The target is small ribosomal subunit protein bS20 from Acidithiobacillus ferrooxidans.

Target sequence: MANTAQARKRVLQNEKRRLHNASLRSRLRTYVKGVLKAVHVGDQEQARSALRAAESVIDKTVGKGVAHRNMAARTKSRLSARVKAMGNAAQ

Starting binder: MDNRTRIAIIIATIRTIVAIGDEISRGLPREQRREIREIVGEIIDELIEESEDVGFSEEDRRFLRRF

Structure prediction before any mutation:
Amino acid sequence: MANTAQARKRVLQNEKRRLHNASLRSRLRTYVKGVLKAVHVGDQEQARSALRAAESVIDKTVGKGVAHRNMAARTKSRLSARVKAMGNAAQ
Amino acid sequence: MDNRTRIAIIIATIRTIVAIGDEISRGLPREQRREIREIVGEIIDELIEESEDVGFSEEDRRFLRRF
């Protein structure tokens, strides 16, 4: 009685989970690198484009959970106020 | 680029990372959702560490800690 079918399924599920997590890290790091590069070179148009892409992703993911929507709404409101203040000062 | 614009972009990036993590976690078992939140936190910590020369105010730091 060395192994059960259930034990083999757990090993396969654990490996699939590991690969999924590694893929997630890689995608998120690639995104962060693109944003930090735009900030580092001081290219405001590239940075604003990255921000608009981020807002589009947030808008697509909003609306499933009440806690998630409330956190996103608070964050969006705070960021919008700061961006407006910066835009007004820049003009 | 002025520092307030940099801070706004970094905060929006953090919001995006959190939203992506939440979307990916939909329908997954509790243990997997916890693992994804840990990855999201790790990436946010790396972002904040690499952007600390941007000069966050105390109010900005309190806001960022809520993620």

Every structure and outcome here is a computed prediction, with no binding measurement behind it.

## Mutant 1

Q: What does S51T do in the starting binder's second helix?

A: Predicted affinity increases, and this mutant becomes the incumbent, the design that later replacements build on. Serine and threonine both only graze target L36. Binder R4 is no longer near the like-charged target R82, which may help, but the local contacts do not explain the gain.

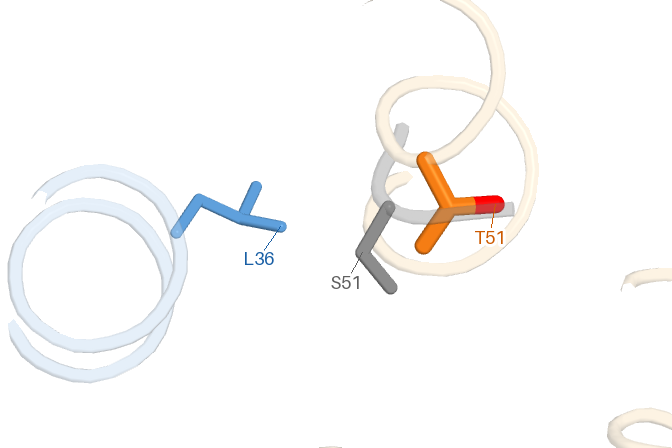
S51T beside target L36, with the old side chain gray, the new one orange and the target blue. These views use one predicted model apiece and draw its polar contacts as dashes; the text counts only contacts that most of the models share.

## Mutant 2

Q: How does I24V fare in the first helix?

A: It scores level with the incumbent and is not kept. Isoleucine rests against target L24 and T61, while the shorter valine only brushes them and H20. That snug fit appears dispensable.

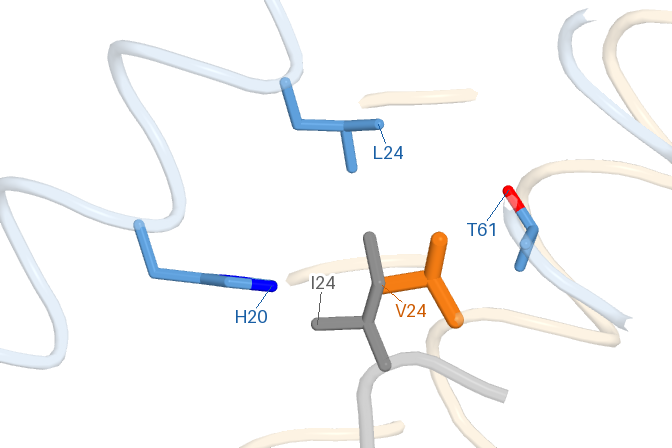
I24V with target H20, L24 and T61.

## Mutant 3

Q: What follows from R6F, early in the first helix?

A: Computed binding goes down. Either side chain lies against target V39, but the binder shifts, separating its T13 from target V35 and its V54 from target H40. A rigid ring may fit here less easily than flexible arginine.

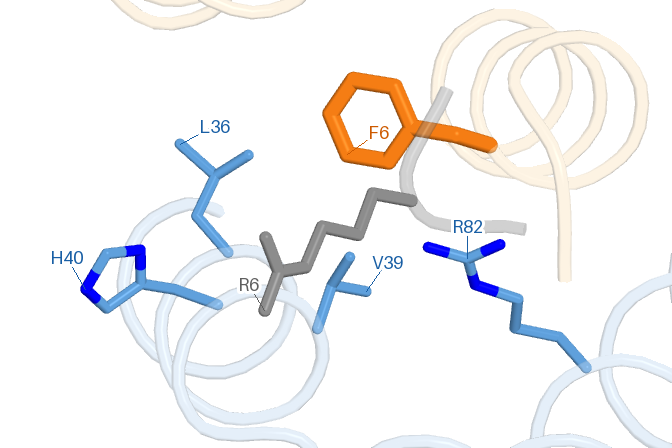
R6F with target L36, V39, H40 and R82.

## Mutant 4

Q: What if the first helix takes A19D, D22E and I24V together?

A: The calculation favors this mutant, and all three replacements enter the incumbent. Where alanine only skimmed target M71, D19 forms salt bridges with target R78 and R82. Binder position 22 has no lasting contact either way, and V24 keeps target T61 while trading L24 for V62. Binder M1 also gains target D43, and binder I9 gains target A47 and M86. Pairing an acid with the arginines is the likeliest benefit, though A19D is not tested alone.

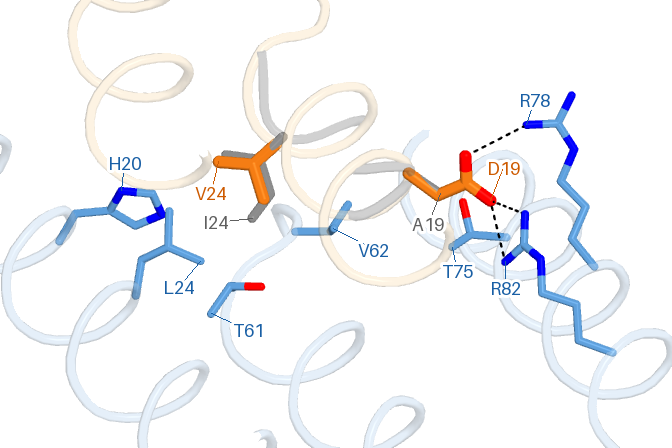
I24V and A19D near target T61, V62, R78 and R82, with the old binder laid onto the new pose.

## Mutant 5

Q: How does T16E, midway along the first helix, compare?

A: It is expected to be a weaker binder. Glutamate still meets target Y31 but loses threonine's hydrogen bond to target R82. Binder A12 and R15 also leave R82, and binder R26 leaves target M71. The site seems to suit a compact polar group better than a long acid.

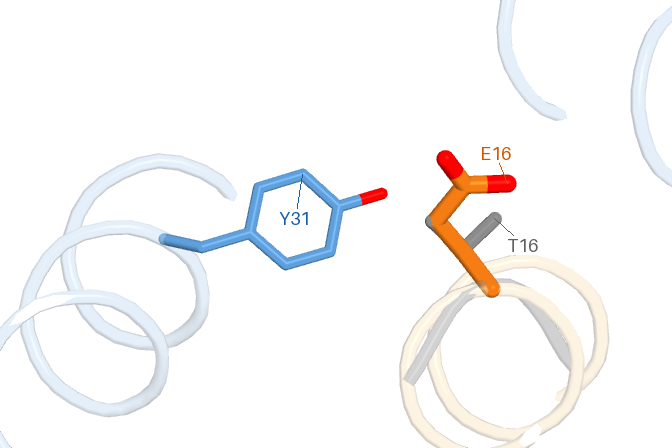
T16E beside target Y31, with the old binder laid onto the new pose.

## Mutant 6

Q: What comes of T13Q and R15E in the first helix, plus E35Y in the second?

A: Predicted affinity decreases sharply. In the incumbent, T13 sits against target Y31 and V35, R15 lies along target R82, and E35 makes a salt bridge to target R17 and a hydrogen bond to N21. The mutant cannot be placed reliably, so its contacts are unknown. Tyrosine cannot supply that salt bridge, but any of the replacements could be responsible.

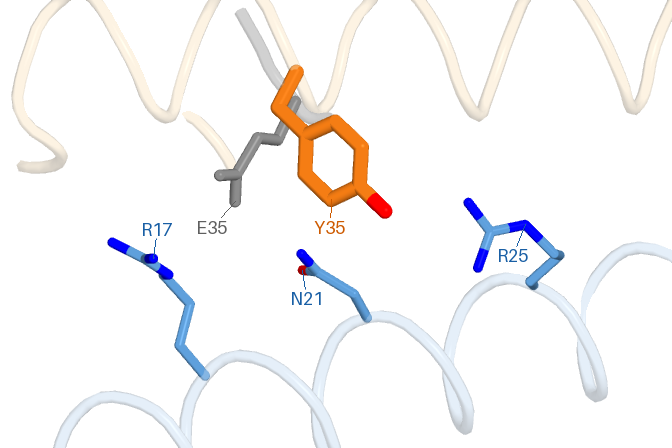
E35Y with target R17, N21 and R25, the mutant laid onto the earlier design's pose.

## Mutant 7

Q: Where do R6I, R15I and E23R, all in the first helix, leave the design?

A: It scores far below the incumbent. I6 retains target V39, I15 meets target I58 instead of R82, and position 23 gives up target M71 to put a positive charge near K64. The binder moves, losing contacts with target Q44, M86 and R82. Charge repulsion plausibly contributes, though its share is unknown.

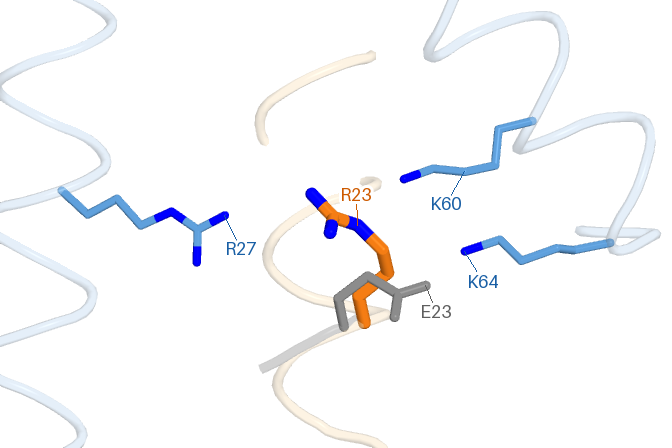
E23R with target R27, K60 and K64, the old binder laid onto the new pose.

## Mutant 8

Q: What happens with A19D reversed by D19A, alongside V24I and the second-helix replacement Q32E?

A: The calculation disfavors the combination. A19 cannot bridge to target R78 and R82, I24 moves from target T61 and V62 to L24, and position 32 stays against target R17. The result supports a role for the aspartate without isolating it.

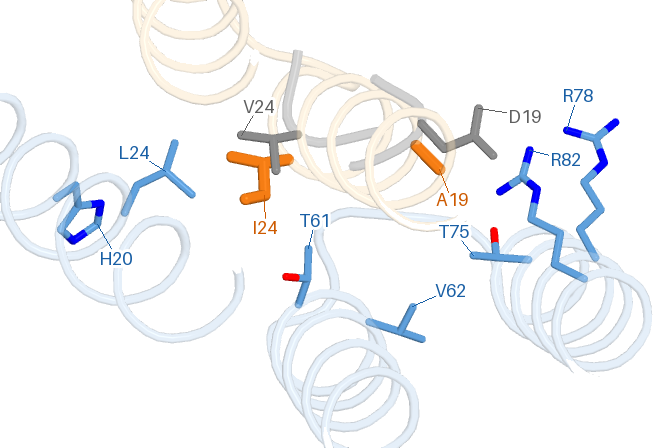
V24I and D19A with target L24, T61, V62, R78 and R82.

## Mutant 9

Q: How does the first helix take T16E, I17F and V24N?

A: Computed binding falls steeply. E16 again lacks the hydrogen bond to target R82, F17 adds target V32 to L28 and Y31, and N24 exchanges target T61 and V62 for L24. The binder repositions, shedding contacts with target D43, M86 and R82. T16E is unfavorable alone, and the others probably add to the cost.

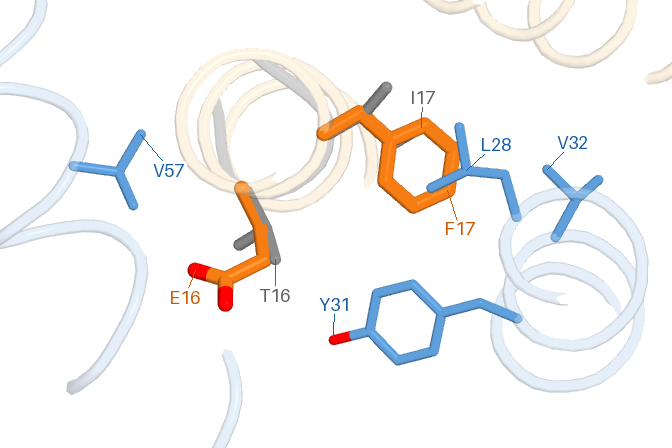
I17F and T16E among target L28, Y31, V32 and V57, the old binder laid onto the new pose.

## Mutant 10

Q: What is the effect of I20R in the first helix?

A: A much weaker binder is expected. Isoleucine nestles among target L28, V57 and I58. Arginine keeps only L28 and brings its charge near target R27. The binder settles differently, and new hydrophobic contacts with target V32, L79 and M86 do not compensate. This patch appears to need a nonpolar partner.

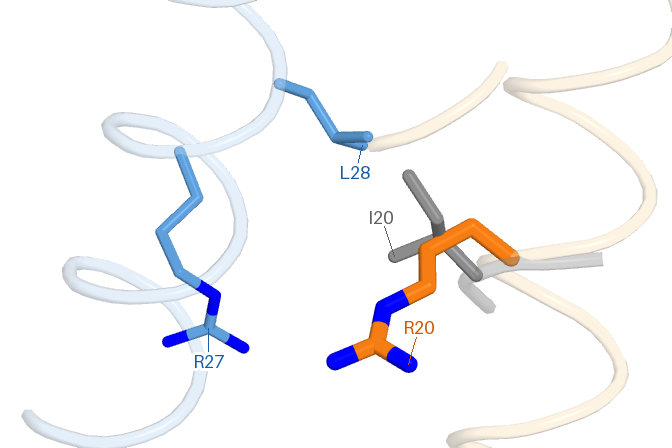
I20R with target R27 and L28, the old binder laid onto the new pose.

## Mutant 11

Q: What does L47I do in the second helix?

A: Predicted affinity is essentially unchanged, so the incumbent stays. Leucine reaches target V32 and L36, and isoleucine only V32. Contacts with target L24, V39 and H40 also lapse elsewhere, suggesting some slack in this packing.

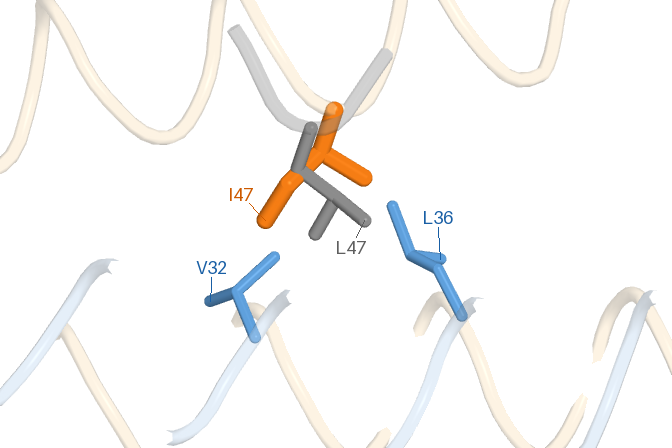
L47I with target V32 and L36.

## Mutant 12

Q: How about T5V in the first helix, with Q32W and E46K in the second?

A: This set is strongly disfavored by the calculation. Position 5 loses a faint touch on target Q44, while W32 spreads from target R17 onto K16 and H20. K46 forfeits the salt bridge to target R29, and binder M1 leaves target D43 and Q44. The charge reversal is a reasonable suspect, but is not tested alone.

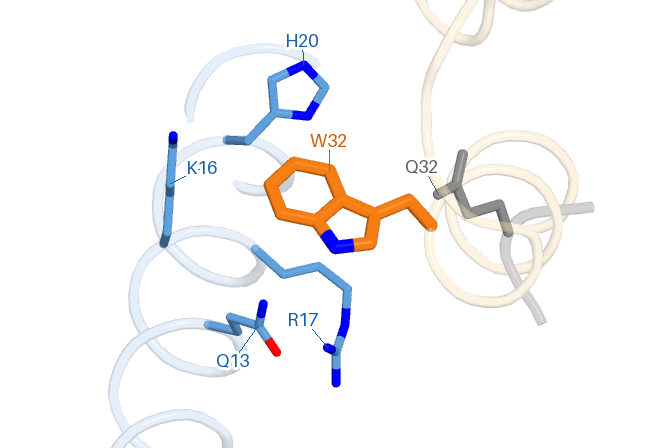
Q32W with target Q13, K16, R17 and H20.

## Mutant 13

Q: What comes of I9V in the first helix?

A: Computed binding goes up, and V9 joins the incumbent. Valine keeps target V39 and M86 while releasing A47. Binder M1 exchanges its contact with target D43 for a backbone hydrogen bond to G42, binder A12 reaches target L51, and binder E23 reaches target V62. The smaller side chain may let the helix seat better.

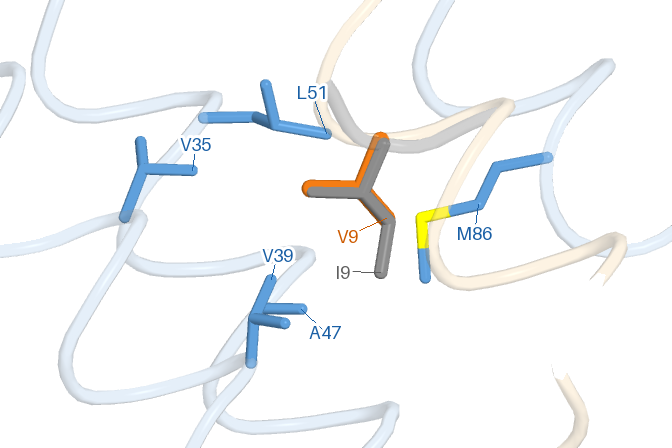
I9V among target V35, V39, A47, L51 and M86.

## Mutant 14

Q: How does I17L compare, further along that helix?

A: The two designs score about the same, and isoleucine stays. Leucine holds target L28 and Y31 and adds V32, so either aliphatic shape seems adequate.

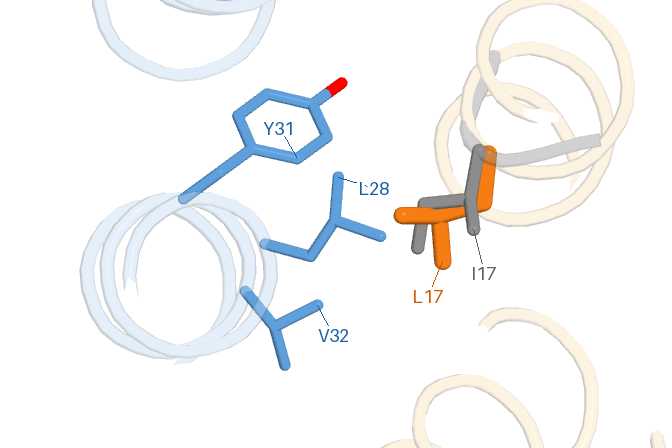
I17L with target L28, Y31 and V32.

## Mutant 15

Q: What if the connecting loop takes R26A and P29S, and the second helix E50L?

A: Predicted affinity decreases greatly. A26 loses target M71, although it also removes a like charge near target R74. Position 29 has no stable contact in either form, position 50 remains against target L36, and binder R15 leaves target R82. Lost packing or a looser loop without proline could be responsible.

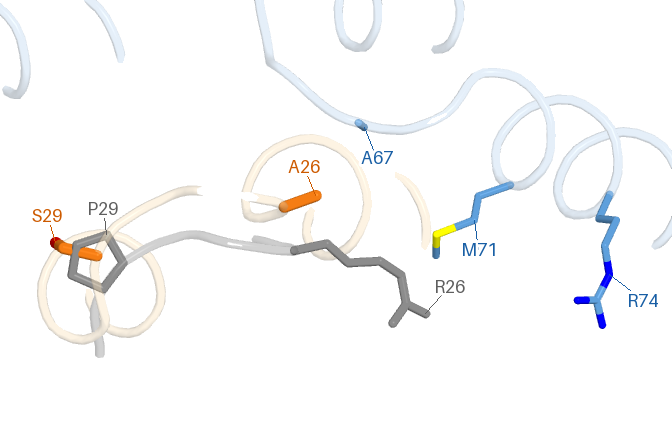
R26A and P29S with target A67, M71 and R74.

## Mutant 16

Q: What follows from R15D in the first helix?

A: The mutant scores far below the incumbent. Arginine lies along target R82 despite their like charges, whereas aspartate hardly reaches it. Binder E23 also loses its hydrogen bond to the backbone of target A72. Reach and packing may matter more here than opposite charge.

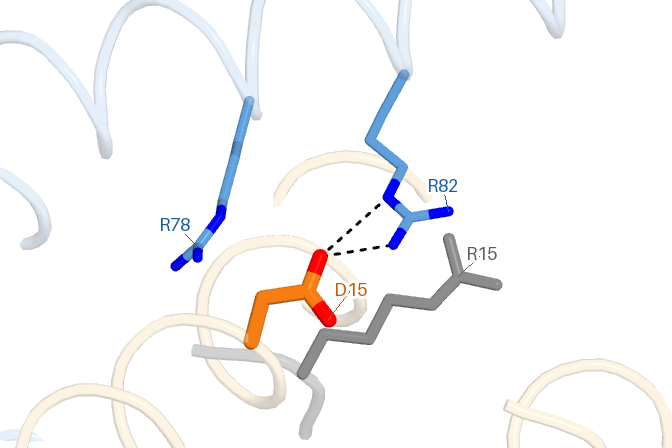
R15D with target R78 and R82.

## The resulting design

The best design is mutant 13, carrying I9V, A19D, D22E, I24V and S51T. It scores far above the start, and its interface is predicted with confidence.

Final binder: MDNRTRIAVIIATIRTIVDIGEEVSRGLPREQRREIREIVGEIIDELIEETEDVGFSEEDRRFLRRF

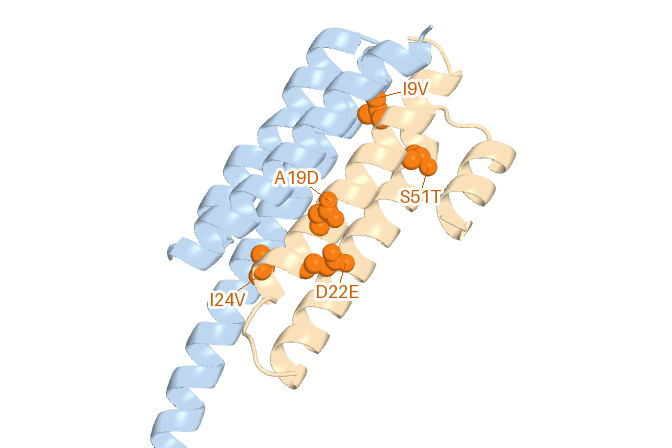
The final complex, with the target pale blue, the binder pale orange and side chains that differ from the start as orange spheres.

## What this target wants

The predictions favor an aliphatic center: binder I20 against target L28, V57 and I58, isoleucine or leucine at binder positions 17 and 47, and a compact valine at 9 against target V39 and M86. They also prefer threonine to serine at binder position 51, for unclear reasons.

Around that center, they favor acids facing the target's arginines: binder D19 with R78 and R82, E35 with R17, and E46 with R29, though the evidence comes from combined replacements. Single replacements support a small hydrogen-bonding threonine at binder position 16 and long arginines at 6 and 15.

The calculations argue against acids at binder positions 15 and 16, even with target R82 nearby, and against arginine at 20 or phenylalanine at 6. Positive charges at binder positions 23 and 46, and changes to the loop's R26 and P29, appear only in strongly disfavored combinations and warrant caution.